User: The target is a bacterial DUF86 domain-containing protein.

Target sequence: MDTVQKLAEISSRLEHIENAAEWIAKQTVHTDNALSQTGTLICAVADDLRERMYNLVRELEKYNYYRNTYH

Starting antibody Fv, with heavy (HC) and light (LC) chains each numbered sequentially: VH: EVQLVESGGGVVQPGRSLRLSCAASGFTSSFGIMHWVRQAPGKGLEWVAVINRKSKLIYYADSVKGRFTISRDNSKSTLYLQMNNLRAEDTAVYYCARLKLLVSSDGSSFFLALAYWGQGTLVTVSS VL: QSVLTQPPSVSAAPGQKVTISCSGSSSNFGGASVSWYQQLPGTAPKLLIYDNSNRPSGIPDRFSGSKSGTSATLGITGLQTGDEADYYCGTFDLPFLNAVFGGGTKLTVL

Folding the sequences together gives this model.
């Protein structure tokens, strides 16, 4: 449970990074193209990592359900 | 298994509206950055629109700007394209596609590509 | 709308090699990584090559890619009749995430 909660918190923090990068990309698109492109790439990385973390949390929840049901 | 299935295509008269859907299945989380790409009969691929996961980054091709609206409902894993004031030039097969971050084999570089595509839905705009 | 130029068609016999070119200008092609998509008749496009030369899992090594300056090349060796398809190069116009495609090349295997 603590491990699942910690992984879920990390996934939530990745979402915050994605949101911040989205905002930077949008706010700078007409004033600093290089910064805007950087924001877009950070969004893509954060989105990929968040997907990977979500899958890991789901697998741990399956393991915990099995153990608690048949333990 | 990740799959994308478009629906809502059909025959409509010019000036009318149509709403396309793209249902995502096999995803274990929200389906990230999504695109609509269209292909007129006998022609090449034309990018139409993009939307990110939170609907905060939304962009359109000039040919559809002001007439088409991309949207999504993440609780239903569904992407939408609302097409208003349709023209004959909008006649095409419409694909939804997912943008993915791909990593080089040595892990040193990251790249963007449209890695997943649906099978498309045909929209015909004729009188 | 296409800013990337491809030959409209290429052909070769089974077992042979073919190359398909994709060219742009330094102002609209430089710095961007190039992807290639295969569209078999009556089907959706499929990612074939990303970042100029990398193959996704499941793509055989007889498909190869390269990029030099404003030109990219898809190579196909050991041609099979099942390779008859349209081939598109593509890139992204960051930061807008606009996808940009070439006009497509029809491959005929004679």
């Amino acid at each position: 449970m603590d491990t699942v909660q910690k992984l879920a918190e990390i996934s939530s923090r990745l979402e915050h990074i994605e949101n911040a990068a989205e905002w930077i990309a949008k706010q700078t698109v007409h004033t600093d193209n290089a910064l805007s492109q950087t924001g877009t790439l950070i969004c893509a990385v954060a989105d990929d990592l968040r997907e990977r973390m979500y899958n890991l949390v789901r697998e741990l929840e399956k393991y915990n359900y099995y153990r608690n049901t048949y333990h | 298994e990740v799959q994308l299935v478009e629906s809502g295509g059909g025959v409509v008269q010019p000036g009318r509206s149509l709403r396309l859907s793209c249902a995502a299945s096999g995803f274990t989380s929200s389906f990230g950055i999504m695109h609509w790409v269209r292909q007129a009969p006998g022609k090449g691929l034309e990018w139409v629109a993009v939307i990110n996961r939170k609907s905060k980054l939304i962009y359109y091709a000039d040919s559809v700007k002001g007439r088409f609206t991309i949207s999504r409902d993440n609780s239903k894993s569904t992407l939408y394209l609302q097409m208003n004031n349709l023209r004959a030039e909008d006649t095409a097969v419409y694909y939804c596609a997912r943008l993915k971050l791909l990593v080089s084999s040595d892990g040193s570089s990251f790249f963007l590509a449209l890695a997943y595509w649906g099978q498309g839905t045909l929209v015909t705009v004729s009188s | 709308q296409s800013v990337l130029t491809q030959p409209p068609s290429v052909s070769a016999a089974p077992g042979q090699k073919v190359t398909i070119s994709c060219s742009g200008s330094s102002s609209n092609f430089g710095g961007a990584s190039v992807s290639w998509y295969q569209q078999l008749p009556g089907t959706a496009p499929k990612l074939l090559i990303y970042d100029n030369s990398n193959r996704p899992s499941g793509i055989p090594d007889r498909f190869s890619g390269s990029k030099s300056g404003t030109s990219a090349t898809l190579g196909i060796t050991g041609l099979q009749t099942g390779d008859e398809a349209d081939y598109y190069c593509g890139t992204f116009d960051l930061p807008f995430l606009n996808a940009v495609f070439g006009g497509g090349t029809k491959l005929t295997v004679l």

Model: All structures and binding outcomes here are computed predictions, with no experiment behind them.

User: The first round changes HC arginine 53 to lysine. Would that variant beat the starting design?

Model: Probably not; it is predicted to fall short. In CDR-H2, Arg53 forms salt bridges with the target's Glu15, Glu18 and Asp47, despite lying against the positive Arg50. The lysine variant has no reliable pose. Arginine's broad guanidinium group may span these acids better than lysine's single amine.

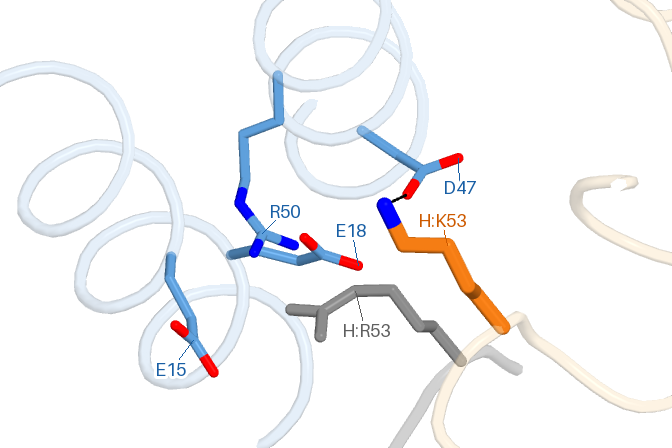
HC arginine 53 (gray) to lysine (orange), with target Glu15, Glu18, Asp47 and Arg50 in blue. These views use one predicted model apiece and draw its polar contacts as dashes; the text counts only contacts that most of the models share.

User: True or false: HC arginine 98 to serine with HC leucine 101 to valine boosts affinity.

Model: False; predicted affinity stays level. In CDR-H3, serine gives up the salt bridge to target Glu51, while valine keeps leucine's contacts with target Val45 and Asp48. HC Thr28 also leaves target Tyr54, and HC Lys100 loses its bridge to Asp48. These losses seem tolerable, but the starting design stays.

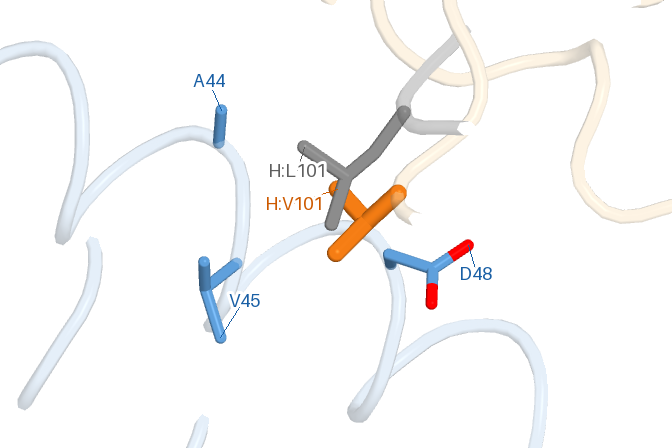
HC leucine 101 to valine, with target Ala44, Val45 and Asp48.

User: Judge LC phenylalanine 96 to tyrosine: does binding drop?

Model: No, it is predicted to hold steady. Either ring in this CDR-L3 position rests on Val29 in a target loop, so the hydroxyl seems to add little. Phenylalanine stays.

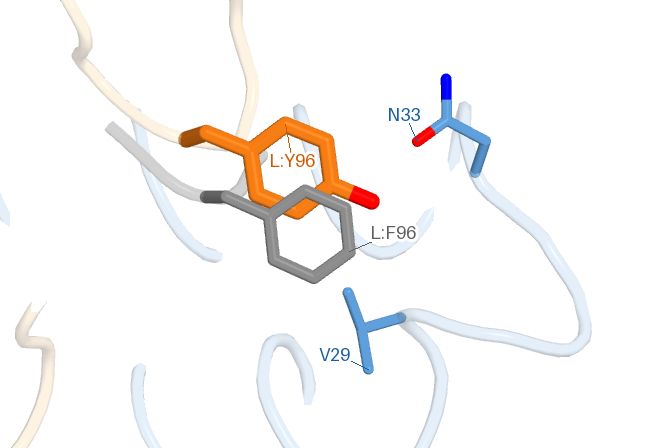
LC phenylalanine 96 to tyrosine, with target Val29 and Asn33.

User: Is HC lysine 56 to aspartate with LC leucine 94 to phenylalanine likely to be harmful?

Model: Yes, the prediction is unfavorable. Lys56 lay against target Glu22 and Leu94 against target Gln37, but the variant cannot be placed with confidence. An acid beside Glu22 could be repelled, though the bulkier phenylalanine may also matter.

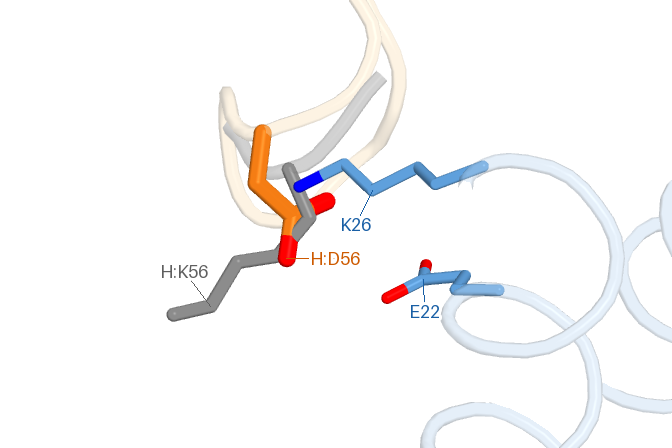
HC lysine 56 to aspartate, with target Glu22 and Lys26.

User: What happens with HC valine 103 to aspartate and LC proline 95 to valine?

Model: Predicted binding improves, and this becomes the working design. Val103 had no stable contact, whereas aspartate just reaches the oppositely charged target Arg52. LC Val95 keeps proline's contact with target Gln37 and adds Asn33, but loses Ser36 and a backbone hydrogen bond to Thr40. HC Tyr59 and Phe110 now meet target Val29 and Val45, respectively. Neither substitution can take sole credit.

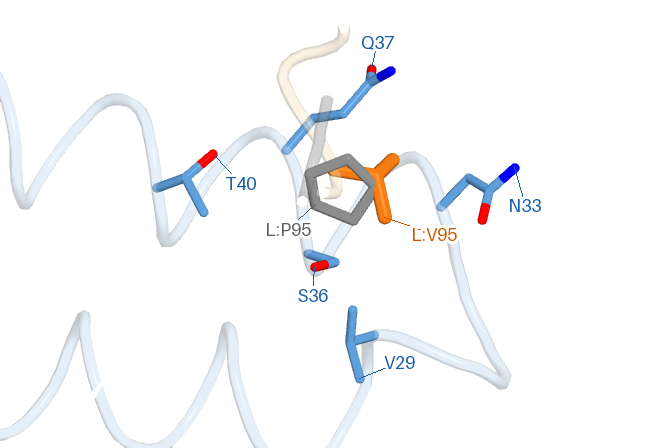
LC proline 95 to valine, with target Val29, Asn33, Ser36, Gln37 and Thr40.

User: Does HC arginine 53 to leucine with HC phenylalanine 110 to leucine make the binder less effective?

Model: Yes, it is predicted to be less effective. Leu53 touches target Asp47 but cannot replace the salt bridges to Glu15 and Glu18. Leu110 only grazes target Val45, where the ring sat firmly. Either loss could contribute.

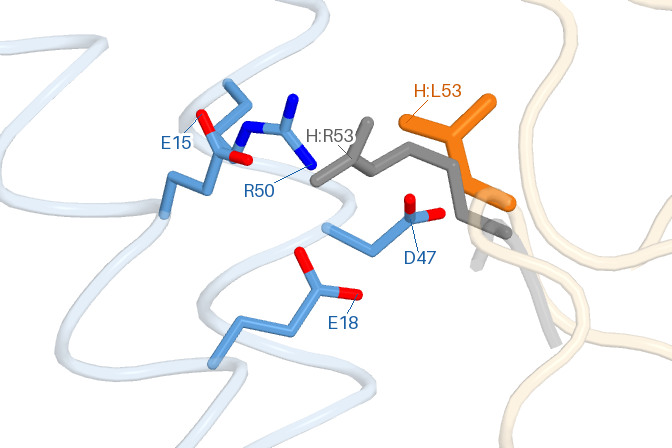
HC arginine 53 to leucine, with target Glu15, Glu18, Asp47 and Arg50.

User: Would HC lysine 56 to asparagine with HC aspartate 103 to glutamine beat the working design?

Model: Probably not; the modelled binding is weaker. Asn56 stays against target Glu22 and adds a hydrogen bond, but Gln103 has no lasting contact, and HC Phe110 leaves target Val45. Both substitutions remove a charge opposite to a nearby target residue, which may outweigh the new bond.

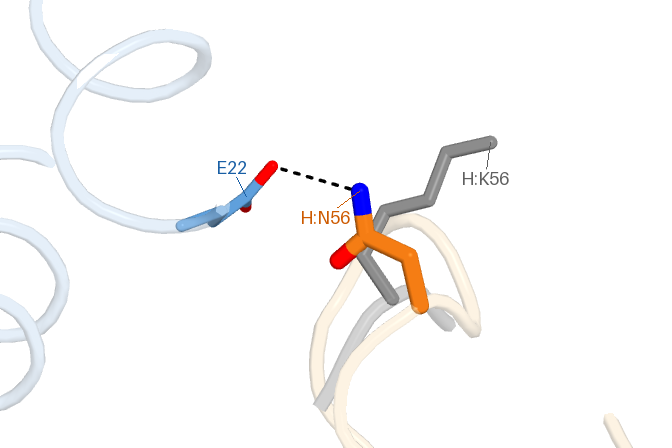
HC lysine 56 to asparagine, with target Glu22.

User: True or false: HC serine 30 to asparagine with HC aspartate 103 to threonine raises affinity.

Model: False; computed affinity is about the same, so neither is kept. In CDR-H1, asparagine skims target Arg50 just as serine did. Thr103 loses the slight contact with target Arg52, and HC Phe110 again leaves Val45. Those contacts therefore seem insufficient to explain the previous round's decline.

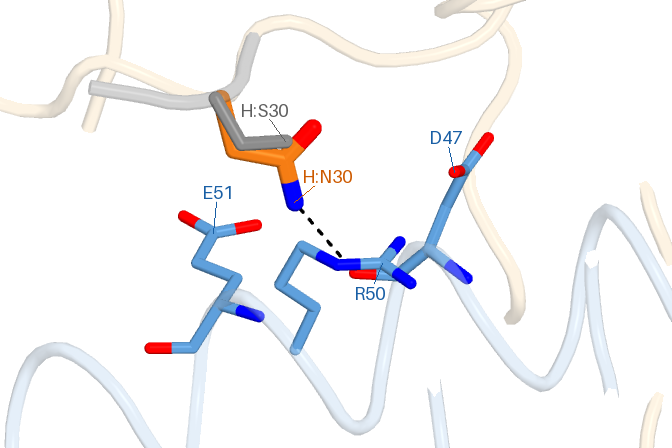
HC serine 30 to asparagine, with target Asp47, Arg50 and Glu51.

User: Judge HC tyrosine 59 to phenylalanine: does binding fall?

Model: No, the prediction holds steady. Both CDR-H2 rings lie against target Val29, suggesting that the hydroxyl is dispensable. Tyrosine stays.

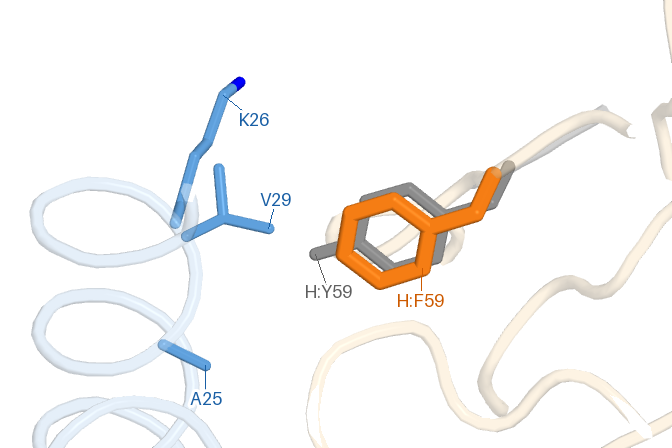
HC tyrosine 59 to phenylalanine, with target Ala25, Lys26 and Val29.

User: Is HC arginine 98 to histidine with LC valine 95 to tyrosine likely to hurt?

Model: Yes, it is predicted to hurt. Histidine trades the salt bridge with target Glu51 for a glancing contact. Tyr95 keeps target Asn33 and Gln37 and hydrogen-bonds to the Val29 backbone, while HC Leu101 gains a backbone hydrogen bond to target Arg52. However, LC Phe96 loses Val29. Since losing the Glu51 bridge was tolerated earlier, crowding by tyrosine is a plausible but unproven cause.

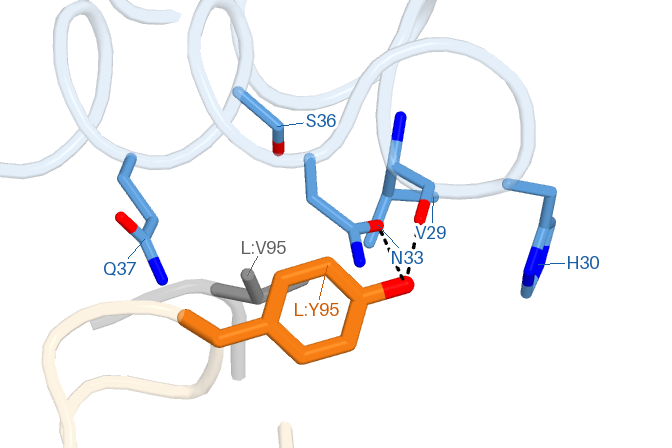
LC valine 95 to tyrosine, with target Val29, His30, Asn33, Ser36 and Gln37.

User: What happens with HC serine 29 to valine and HC lysine 54 to tyrosine?

Model: Predicted binding deteriorates. HC Val29 loses serine's contact with target Tyr54. The new HC tyrosine lies across target Glu15, Glu18 and Glu22, without lysine's salt bridge to Glu15 or hydrogen bond to Asn19. HC Arg53 also loses Glu15 and its packing against Arg50. A neutral ring may suit this acidic helix poorly, though the serine loss could contribute.

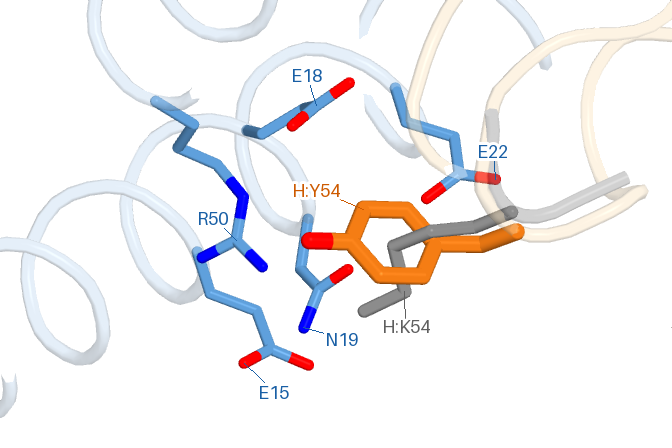
HC lysine 54 to tyrosine, with target Glu15, Glu18, Asn19, Glu22 and Arg50.

User: Does HC lysine 54 to arginine make the binder less effective?

Model: No, it is predicted to be more effective, and Arg54 enters the working design. It keeps lysine's bonds to target Glu15 and Asn19, adds a salt bridge to Glu22, and lies against Glu18 and Asn19. This lone substitution suggests that guanidinium's reach lets it link acids on successive helical turns.

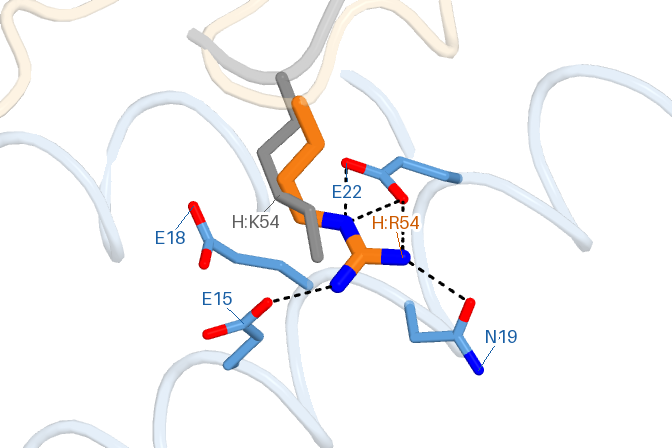
HC lysine 54 to arginine, with target Glu15, Glu18, Asn19 and Glu22.

User: Would HC arginine 54 to tyrosine with LC alanine 99 to valine outperform the working design?

Model: Probably not; it is predicted to fall far short. Tyrosine covers the target's glutamates but loses the bonds to Glu15, Glu22 and Asn19. HC Arg53 loses Glu15 too, and HC Ile33 its backbone hydrogen bond to target Asp47. New bridges from HC Arg53 and Arg98 to Asp47 apparently do not compensate. Neither residue at LC 99 makes steady contact, so position 54 is the likelier cause.

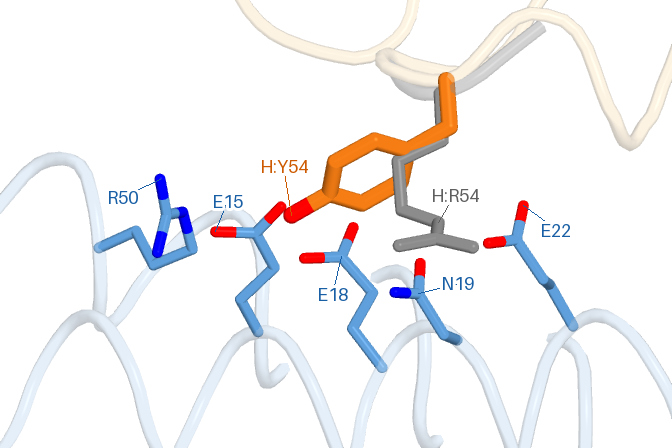
HC arginine 54 to tyrosine, with target Glu15, Glu18, Asn19, Glu22 and Arg50.

User: True or false: HC arginine 53 to lysine with LC valine 95 to proline boosts affinity.

Model: False; predicted affinity falls sharply. Lys53 bridges to target Asp47 instead of Glu15 and Glu18 and remains near Arg50, while HC Arg54 loses Glu18. Pro95 leaves target Asn33 and regains its backbone hydrogen bond to Thr40, as LC Leu94 loses its own. Lysine was unfavorable alone, making it the stronger suspect.

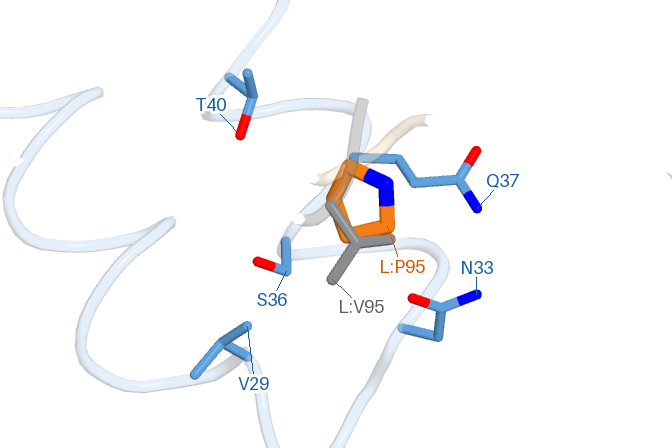
LC valine 95 to proline, with target Val29, Asn33, Ser36, Gln37 and Thr40.

User: Judge HC tyrosine 59 to isoleucine with LC valine 95 to histidine: does binding drop?

Model: Yes, it drops steeply in the prediction. Ile59 leaves target Val29 and only brushes Thr40, and His95 keeps Gln37 but loses Asn33. HC Leu57 shifts from target Ala25 to Thr40, and the backbone hydrogen bonds from HC Ile33 and LC Leu94 disappear. This suggests a shifted fit, which either substitution could cause.

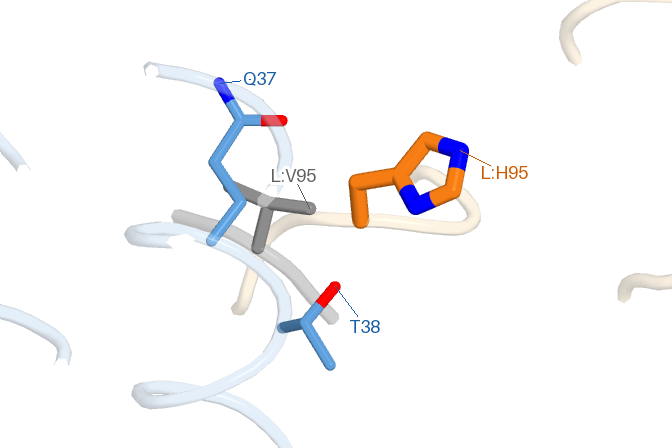
LC valine 95 to histidine, with the old binder laid onto the new pose and target Gln37 and Thr38.

User: Is HC leucine 101 to phenylalanine with LC valine 95 to isoleucine likely to be harmful?

Model: Yes, the predicted binding is weaker. Phe101 still meets target Val45 and Asp48, and Ile95 still meets Asn33 and Gln37. Both side chains are larger, but the contacts do not explain the decline.

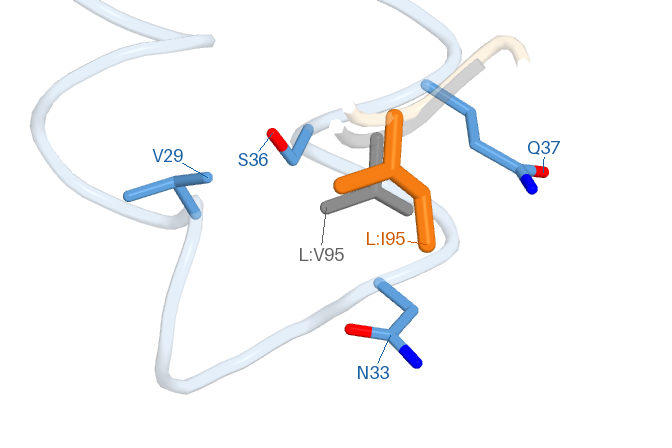
LC valine 95 to isoleucine, with target Val29, Asn33, Ser36 and Gln37.

User: What happens with LC leucine 94 to glycine and LC valine 95 to proline?

Model: Predicted binding improves, and both are kept. Gly94 trades leucine's packing on target Gln37 and backbone bond to Thr40 for a backbone hydrogen bond to Gln37. Pro95 leaves Asn33, rests on Val29, and hydrogen-bonds through its backbone to Ser36, Gln37 and Thr40. HC Arg53 regains target Asp47 as HC Ile33 loses it, HC Arg54 bonds to the Glu15 backbone, and HC Leu57 reaches Thr40. Flexible glycine beside rigid proline may seat the loop more closely, though their effects are not separated.

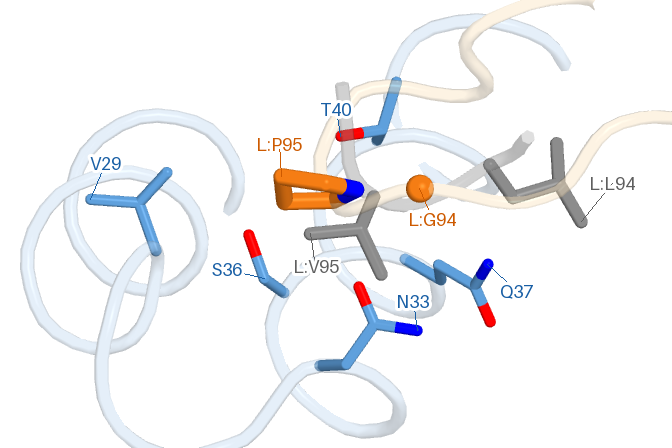
LC leucine 94 to glycine and valine 95 to proline, with target Val29, Asn33, Ser36, Gln37 and Thr40.

User: Which design is best overall?

Model: This last one, predicted to bind far better than the start, with a confidently modelled interface. It carries HC lysine 54 to arginine, HC valine 103 to aspartate and LC leucine 94 to glycine, with LC Pro95 restored.

Final sequences: VH: EVQLVESGGGVVQPGRSLRLSCAASGFTSSFGIMHWVRQAPGKGLEWVAVINRRSKLIYYADSVKGRFTISRDNSKSTLYLQMNNLRAEDTAVYYCARLKLLDSSDGSSFFLALAYWGQGTLVTVSS VL: QSVLTQPPSVSAAPGQKVTISCSGSSSNFGGASVSWYQQLPGTAPKLLIYDNSNRPSGIPDRFSGSKSGTSATLGITGLQTGDEADYYCGTFDGPFLNAVFGGGTKLTVL

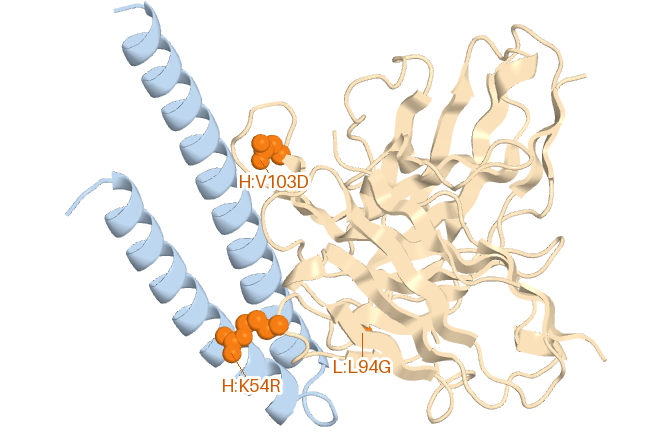
The final complex, with the target pale blue, the binder pale orange and side chains that differ from the start as orange spheres.

User: What does this target want from a binder?

Model: The predictions most clearly favor arginines at HC 53 and 54, facing the target's acidic Glu15, Glu18, Glu22 and Asp47, with HC Lys56 beside Glu22. They also favor Gly94 and Pro95 in the LC, offering backbone hydrogen bonds to target Ser36, Gln37 and Thr40. Target Val29 takes aromatic rings at HC 59 and LC 96, with or without a hydroxyl, and target Val45 takes hydrophobic HC Leu101 and Phe110. HC Arg98 and Asp103 end up paired with target Glu51 and Arg52, though each could be replaced in some combination without a predicted cost.

The predictions argue against lysine at HC 53. From paired substitutions, and so less firmly, they also disfavor removing positive charge at HC 53, 54 or 56, losing the ring at HC 59, and adding bulk at HC 101 or LC 94 and 95.